Researcher: The target is thiopurine S-methyltransferase from Galdieria: MSETVSRVRQLTEKGAKVEGWNDCWKAGLTPWDRGSSLPILCELCKEDAFPKGYALVPGCGRGYDVLTLASESRVAIGLDCSEEAMKQAEQLRDSRGIPRERAQFVVGNFFDYPFGQKFNLVYDLTFFCALPPESRSKWAKRMKEIIEPGGELVTVVFPIGDYEGGPPYAMSLELYKQFLEPLGFESFYMKNISDQLPPSSIFVRWKLCQ

The starting design is a 69-residue minibinder: NFSSKDFDYIEFIVEQMKEAGYSAQEILDYIKRKLAGNEDYTVEEVIKEVLKDDPELLEELLRLLRESQ

Here is the predicted structure of the unmutated complex.
Amino acid sequence: MSETVSRVRQLTEKGAKVEGWNDCWKAGLTPWDRGSSLPILCELCKEDAFPKGYALVPGCGRGYDVLTLASESRVAIGLDCSEEAMKQAEQLRDSRGIPRERAQFVVGNFFDYPFGQKFNLVYDLTFFCALPPESRSKWAKRMKEIIEPGGELVTVVFPIGDYEGGPPYAMSLELYKQFLEPLGFESFYMKNISDQLPPSSIFVRWKLCQ
Amino acid sequence: NFSSKDFDYIEFIVEQMKEAGYSAQEILDYIKRKLAGNEDYTVEEVIKEVLKDDPELLEELLRLLRESQ
């Protein structure tokens, strides 16, 4: 195991320690941060493929996806437990000249943050796979709670594999189906994006049906 | 410009590829694609840095790289 991945797991106590994630950001130990949104997200945004209204990116880090999703018809909100990540996200937003009302960043806990509205879209990239396994059911229930009926959840199944431990924990399409389908999420779009995010990765769009 | 963040990201992705059972050749191919058009570092220099904690895989990638030249 690389020393970098090992140190992230140690500082975060296998993803369970909230202040450990902030320590990673303070130390510049953010190996998961690719520096940009995945090309498929950018492409679908250019095609105007996503719902208008409100979007959430939980665990948004430096906020690339929030800035990509923000538009004249969509307010994008990034949430992260790390104050340092949010400080850097605000700096990036401002440096790109994106209006603060279109791209908003909040520090908080995904599981209990009082958003004040439901979302038309939620985008989860590397947030679910960073959670301890015992939090997965709560994640799915929270998604159902915060997404408008008929709204959309986007998940990136990454990293696909069969190994123990994390973060990131090993993912599979079946694991996402296990937690999401019983709650009324139905996939309507799937694309293999392993060329954009190795190892095998699947971009999945889910509709909340009821 | 290639930075220390780029080395960390490549190391992170390679670790996931190792955990998923990717071959040494597949990992080498990823690194080559990531460095395509880069003039700051050679493939060999990147391999040595990102695999410093895995000497067996490092040696295999260096062997594969030499065979491809």
């Amino acid at each position: 195991m690389s020393e970098t991945v090992s140190r992230v797991r140690q500082l975060t106590e296998k993803g369970a320690k909230v202040e450990g994630w902030n320590d990673c950001w303070k130390a510049g130990l953010t190996p998961w941060d690719r520096g940009s949104s995945l090309p498929i997200l950018c492409e679908l945004c250019k095609e105007d493929a996503f719902p208008k209204g409100y979007a959430l990116v939980p665990g948004c880090g430096r906020g690339y996806d929030v800035l990509t999703l923000a538009s004249e018809s969509r307010v994008a909100i990034g949430l992260d437990c790390s104050e340092e990540a949010m400080k850097q996200a605000e700096q990036l937003r401002d440096s790109r000249g994106i209006p603060r009302e279109r791209a908003q960043f909040v520090v908080g806990n995904f599981f209990d943050y009082p958003f004040g509205q439901k979302f038309n879209l939620v985008y989860d990239l590397t947030f679910f796979c960073a959670l301890p396994p015992e939090s997965r059911s709560k994640w799915a229930k929270r998604m159902k709670e915060i997404i408008e009926p008929g709204g959309e959840l986007v998940t990136v199944v990454f990293p696909i594999g069969d190994y123990e431990g994390g973060p990131p924990y090993a993912m599979s399409l079946e694991l996402y189906k296990q937690f999401l389908e019983p709650l009324g999420f139905e996939s309507f779009y799937m694309k293999n994006i392993s060329d954009q995010l190795p190892p095998s990765s699947i971009f999945v769009r889910w509709k909340l049906c009821q | 410009n290639f930075s220390s963040k780029d080395f960390d990201y490549i190391e992170f992705i390679v670790e996931q590829m190792k955990e998923a059972g990717y071959s040494a050749q597949e990992i080498l191919d990823y690194i080559k694609r990531k460095l395509a058009g880069n003039e700051d570092y050679t493939v060999e220099e990147v391999i040595k840095e990102v695999l410093k904690d895995d000497p067996e895989l490092l040696e295999e990638l260096l062997r594969l790289l030499r065979e491809s030249q």

Where do they meet?

Modeller: The binder's first helix lies across a largely nonpolar patch of target loops, including P31, W32, F158, P159, P168, P198 and P199. The target's N-terminal stretch, M1 to V5, borders it. All structures and binding effects here are computed estimates that experiments would have to confirm.

Researcher: The first round is D8N+F12W+Y22R. In the binder's first helix, D8 touches target P31, and F12 meets target P31, W32, F158 and P168. Binder loop residue Y22 touches target P199 and hydrogen-bonds to the S200 backbone. Is the variant preferred over the start?

Modeller: Yes, it is predicted to bind better, and all three swaps carry forward. N8 and W12 keep the same partners, R22 hydrogen-bonds to the target's P199 backbone instead, and binder Y9 loses a hydrogen bond to target R34. The larger tryptophan ring may fill the nonpolar patch better, though its share cannot be separated.

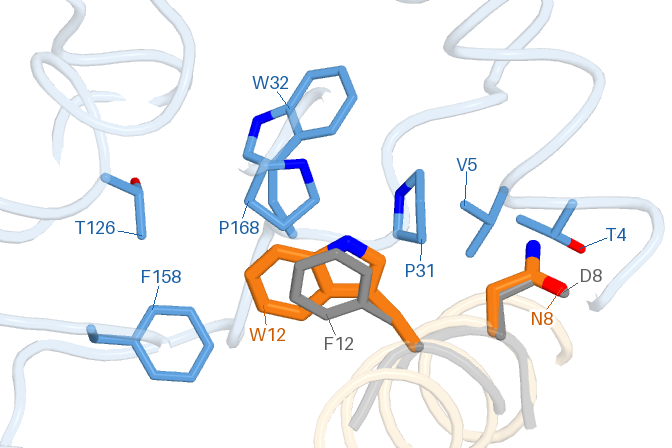
F12W and D8N near target P31, W32, F158 and P168, with old side chains gray, new ones orange and target residues blue. In every panel, a dashed line is a polar contact in that particular model; some don't hold up in repeat predictions, and the text doesn't count them.

Researcher: Next is N8Q+A20P+D53S. Binder N8 touches target P31, A20 touches target P199, and loop residue D53 lies near the like-charged target E3. Does this reduce affinity?

Modeller: Yes, predicted affinity falls sharply, and the binder has no reliable placement. Proline lacks the backbone NH that helices depend on, so A20P is a plausible but unproven cause.

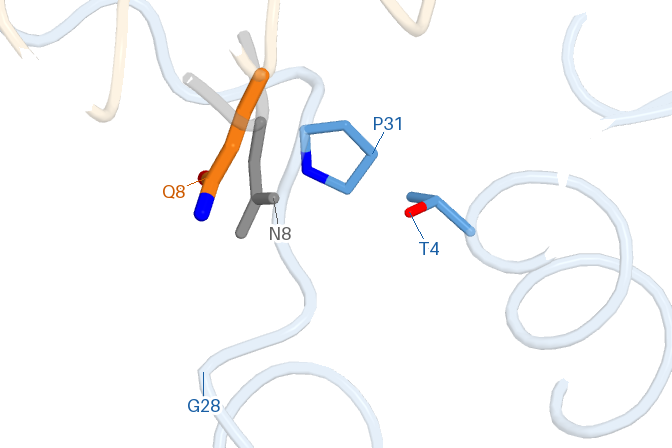
N8Q beside target T4, G28 and P31.

Researcher: Take E15D+R22Y+Y30W. Binder E15 touches target M1 and V5 and hydrogen-bonds to the S2 backbone. Binder R22 contacts target P199, and Y30, in the second helix, rests against target P198. Weaker or stronger than the best design so far?

Modeller: Much weaker, by prediction, with no dependable pose to inspect. Aspartate is shorter and less helix-friendly than glutamate, which might loosen the hold on the target's N-terminus.

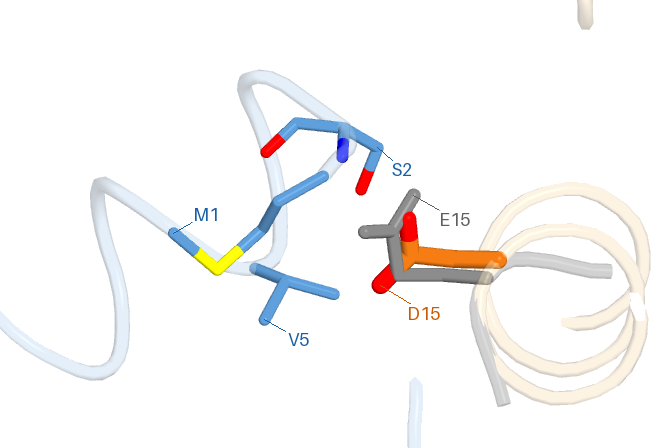
E15D beside target M1, S2 and V5.

Researcher: What about Y9E+E15K+R22M? Binder Y9 lies against target W32, D33 and R34, while E15 holds the target's N-terminus and R22 its P199. Is affinity enhanced?

Modeller: No, it is predicted to be greatly diminished, and the pose is uncertain. Y9E replaces a ring with negative charge near target D33, and E15K reverses a charge. Either could be costly.

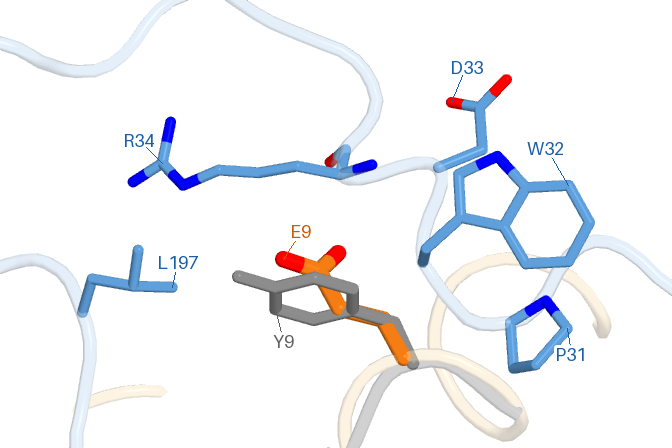
Y9E near target W32, D33 and R34, with the variant overlaid on the earlier design's pose.

Researcher: Y9E+W12Y+E15D alters the binder residues facing target W32 to R34, the patch around F158, and the N-terminus, respectively. Is it likely to hurt?

Modeller: Yes, it likely hurts badly, and no trustworthy pose emerges. Removing one aromatic ring and shrinking another may strip away too much nonpolar surface, although E15D could also contribute.

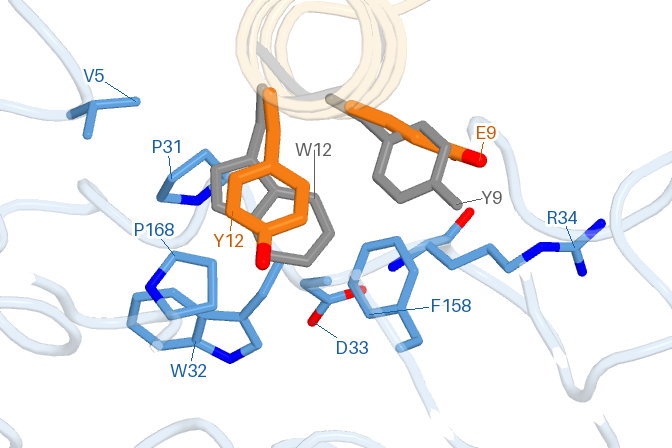
W12Y and Y9E near target P31, W32, R34 and F158, with the variant overlaid on the earlier design's pose.

Researcher: Now I13L+Y30W. Binder I13 touches target F158 and P198, and Y30 shares P198. Is this an improvement?

Modeller: No, it is predicted to be on par, so neither swap is kept. Both residues retain their partners, and binder Y9 regains its hydrogen bond to target R34. These conservative swaps seem tolerated, making Y30W a less likely cause of the earlier collapse.

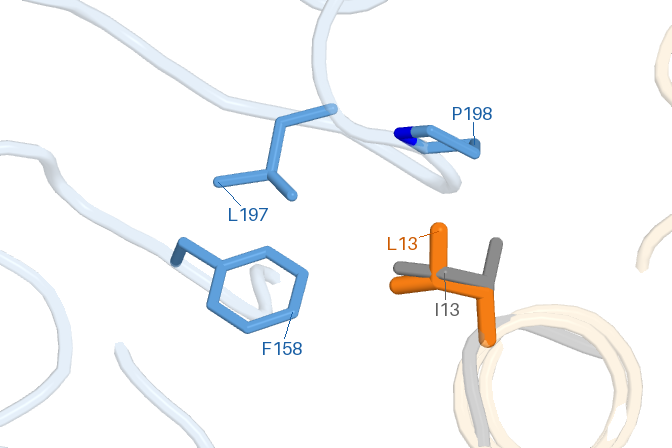
I13L beside target F158, L197 and P198.

Researcher: I13M+D53T changes that same binder contact with target F158 and P198, plus the aspartate near target E3. Would it be preferred?

Modeller: No, the best design so far is predicted to bind far better. The variant's placement is unreliable, so contacts cannot explain why. Both rounds that remove D53 fare badly, though neither isolates it.

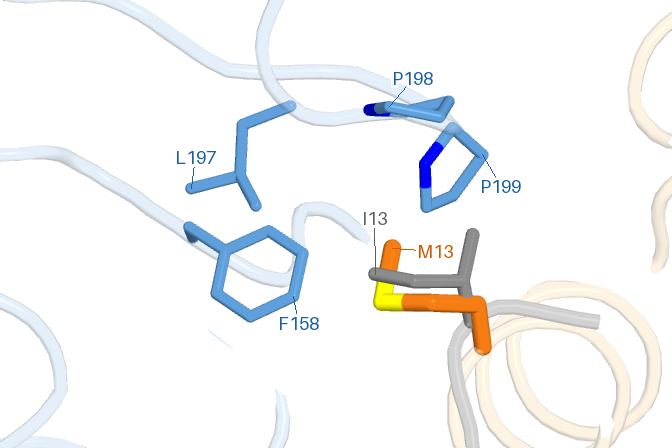
I13M beside target F158, L197, P198 and P199.

Researcher: Q16L changes a first-helix binder residue touching target P159, P168 and P199. Does it reduce affinity?

Modeller: No, predicted affinity increases, and Q16L carries forward. Leucine keeps those prolines and also reaches target F158. As a lone swap, it earns the credit. These nonpolar rings offer an amide little to bond with, so a hydrocarbon side chain probably suits them better.

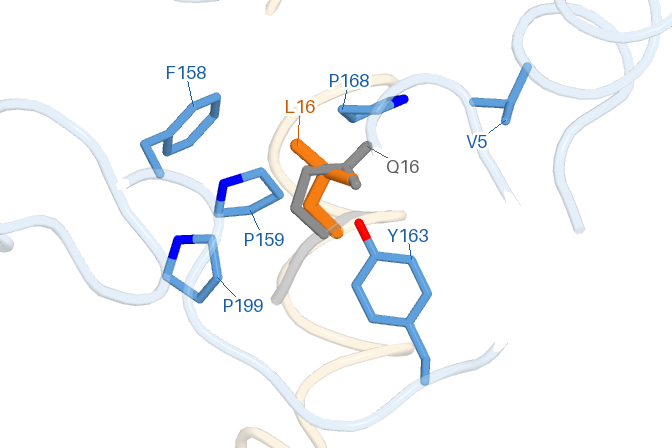
Q16L among target F158, P159, P168 and P199.

Researcher: Consider E15D+R22I+Y30F, at the binder's contacts with the target's N-terminus, P199 and P198, respectively. Weaker or stronger?

Modeller: Much weaker, most likely. D15 still hydrogen-bonds to the target's S2 backbone but loses M1 and V5, while I22 and F30 keep their prolines. This suggests that glutamate's length matters as well as its charge, although the other swaps may contribute.

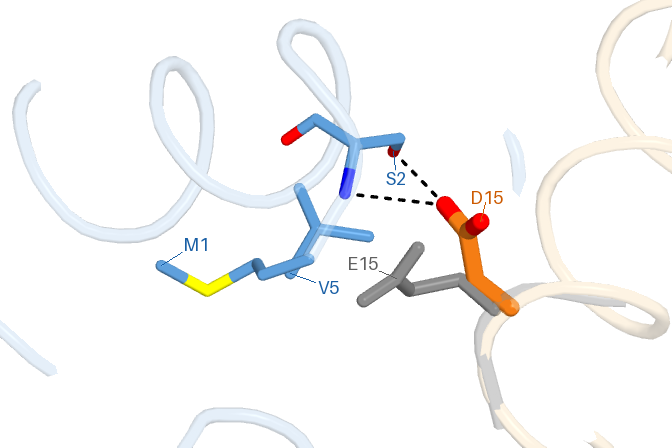
E15D near target M1, S2 and V5.

Researcher: In N8S+E15V+Y30L, the old binder residues touch target P31, the N-terminus and P198, respectively. Is affinity enhanced?

Modeller: No, the computed affinity is greatly diminished. S8 only grazes target P31, V15 retains just V5, and L30 still meets P198. The binder shifts, and its M17 and A20 leave target P198 and P199. Smaller side chains may brace the helix less well.

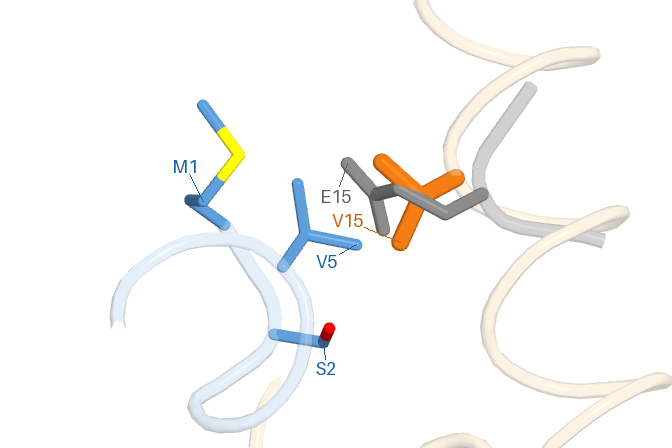
E15V near target M1, S2 and V5.

Researcher: Then N8I+E15Y+E19M. Binder N8 meets target P31, E15 bonds to target S2, and E19 touches target Y163 and forms a salt bridge with target R9. Will this hurt?

Modeller: Yes, a large loss is expected. I8 keeps target P31. Y15 touches target M1 and V5 but hydrogen-bonds to R9 instead of S2, and M19 keeps Y163 without the salt bridge. Binder K5 gains target T30 and D33, yet L16 loses P159 and P199. The bulky tyrosine may nudge the helix off those prolines.

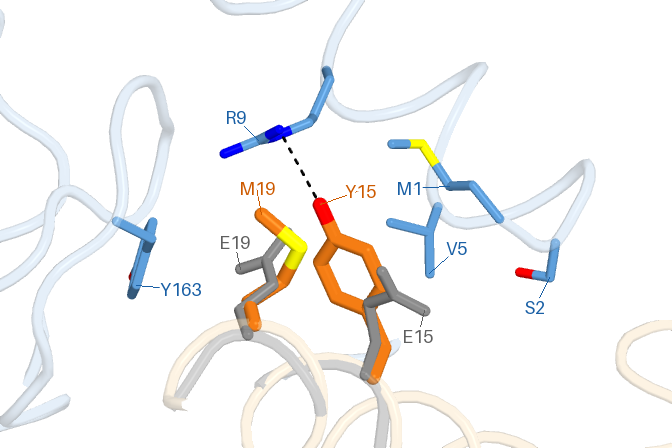
E15Y and E19M near target M1, S2, V5, R9 and Y163.

Researcher: What of N1S+N8M? Binder N1 has no lasting target contact, and N8 touches target P31. An improvement?

Modeller: Yes, a predicted improvement, and both swaps are kept. S1 makes no lasting contact either, while M8 reaches target T4, L29 and T30 as well as P31. That points to methionine, whose long, flexible, nonpolar chain may fill space that asparagine leaves open.

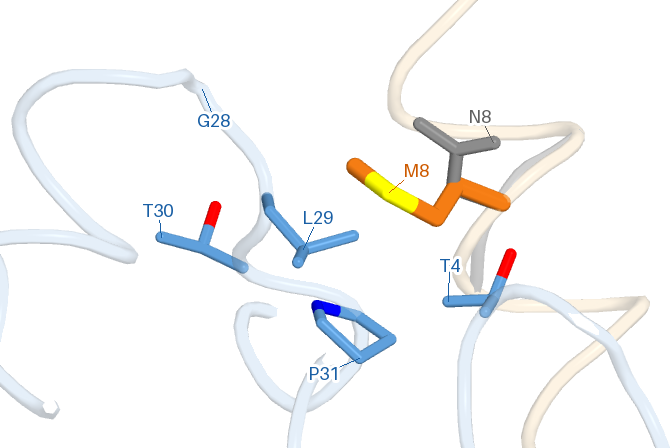
N8M among target T4, L29, T30 and P31.

Researcher: With E19L+R22Y, the old binder residues touch target Y163 and P199, respectively. Is this variant preferred?

Modeller: No, neither design is predicted to bind better, so the swaps are dropped. L19 and Y22 keep those partners. Binder E11 gains a hydrogen bond to the target's T4 backbone, while binder Y9 loses target W32 and M17 loses P198. These changes may cancel.

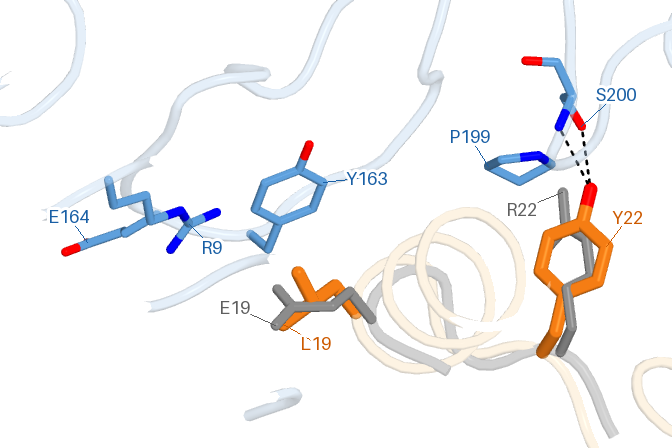
R22Y and E19L near target R9, Y163, P199 and S200.

Researcher: E19L+R22K+R33D changes the same binder contacts with target Y163 and P199, plus second-helix R33, which just brushes target D195. Does it reduce affinity?

Modeller: No, predicted affinity increases, and all three carry forward. L19 keeps target Y163, K22 keeps P199, and binder D33 has no persistent target contact. The contacts do not explain the gain. E19L also appears in the preceding tie, so it cannot simply take the credit.

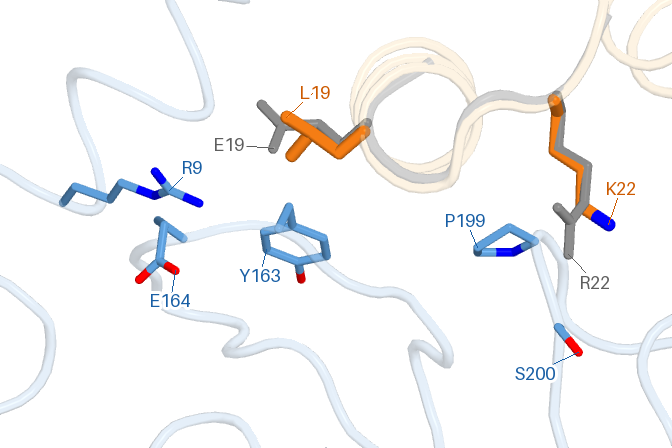
E19L and R22K near target R9, Y163, P199 and S200.

Researcher: Take Y9F+K22Y. Binder Y9 lies against target W32, D33 and R34, and K22 touches target P199. Weaker or stronger?

Modeller: Weaker, most likely, so both are dropped. F9 retains only target R34. Y22 touches target P199 and hydrogen-bonds to its backbone, but binder L16, M17 and A20 lose contacts with target P198 or P199. Tyrosine's hydroxyl at position 9 may help seat the helix, or the ring at 22 may displace it.

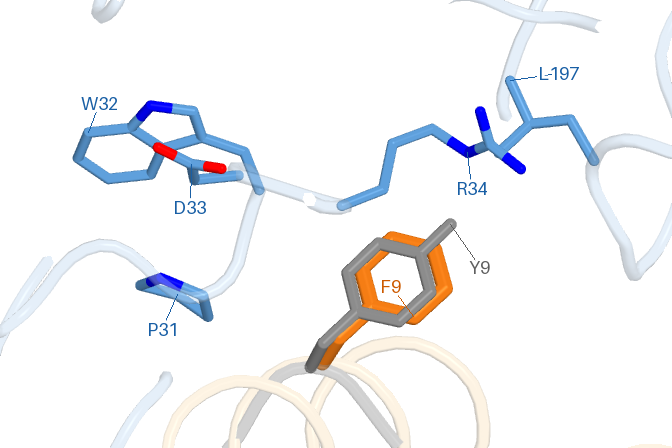
Y9F near target W32, D33 and R34.

Researcher: Which design is best overall?

Modeller: The one carrying N1S+D8M+F12W+Q16L+E19L+Y22K+R33D relative to the start. It is predicted to bind far better than the starting design, with a confidently modelled interface. Its sequence is: SFSSKDFMYIEWIVELMKLAGKSAQEILDYIKDKLAGNEDYTVEEVIKEVLKDDPELLEELLRLLRESQ

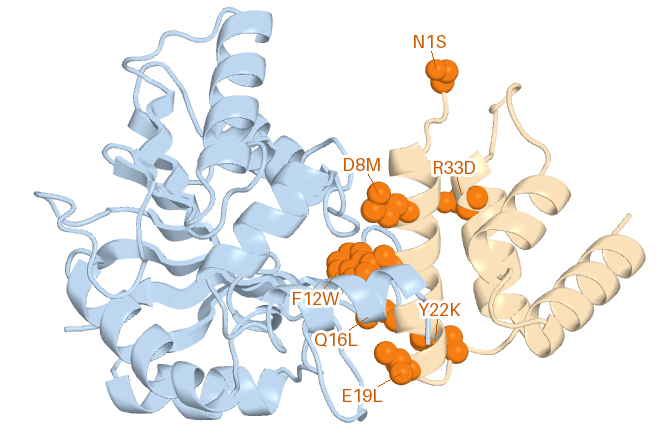
The whole final complex, with the target pale blue, the binder pale orange and side chains that differ from the start as orange spheres.

Researcher: What does this target want from a binder?

Modeller: The predictions favor a helix with a substantial nonpolar face. The clearest evidence is for binder L16 against target F158 and the surrounding prolines. They also favor long, flexible M8 by target L29 to P31, aromatic W12 between target W32 and F158, and Y9 against target W32 to R34. Binder I13, M17, A20 and Y30 cover target P198 and P199, and leucine at 13 with tryptophan at 30 seems tolerated.

At the edges, the predictions favor keeping binder E11 and E15 to hydrogen-bond with the target's N-terminus. Every round replacing E15 fares far worse, though always alongside other swaps. Binder L19 by target Y163 and K22 by P199 are supported only in combination. With similar caution, the predictions argue against proline at binder position 20, an acid at 9, a smaller ring at 12, and replacing D53 merely because it lies near a like charge.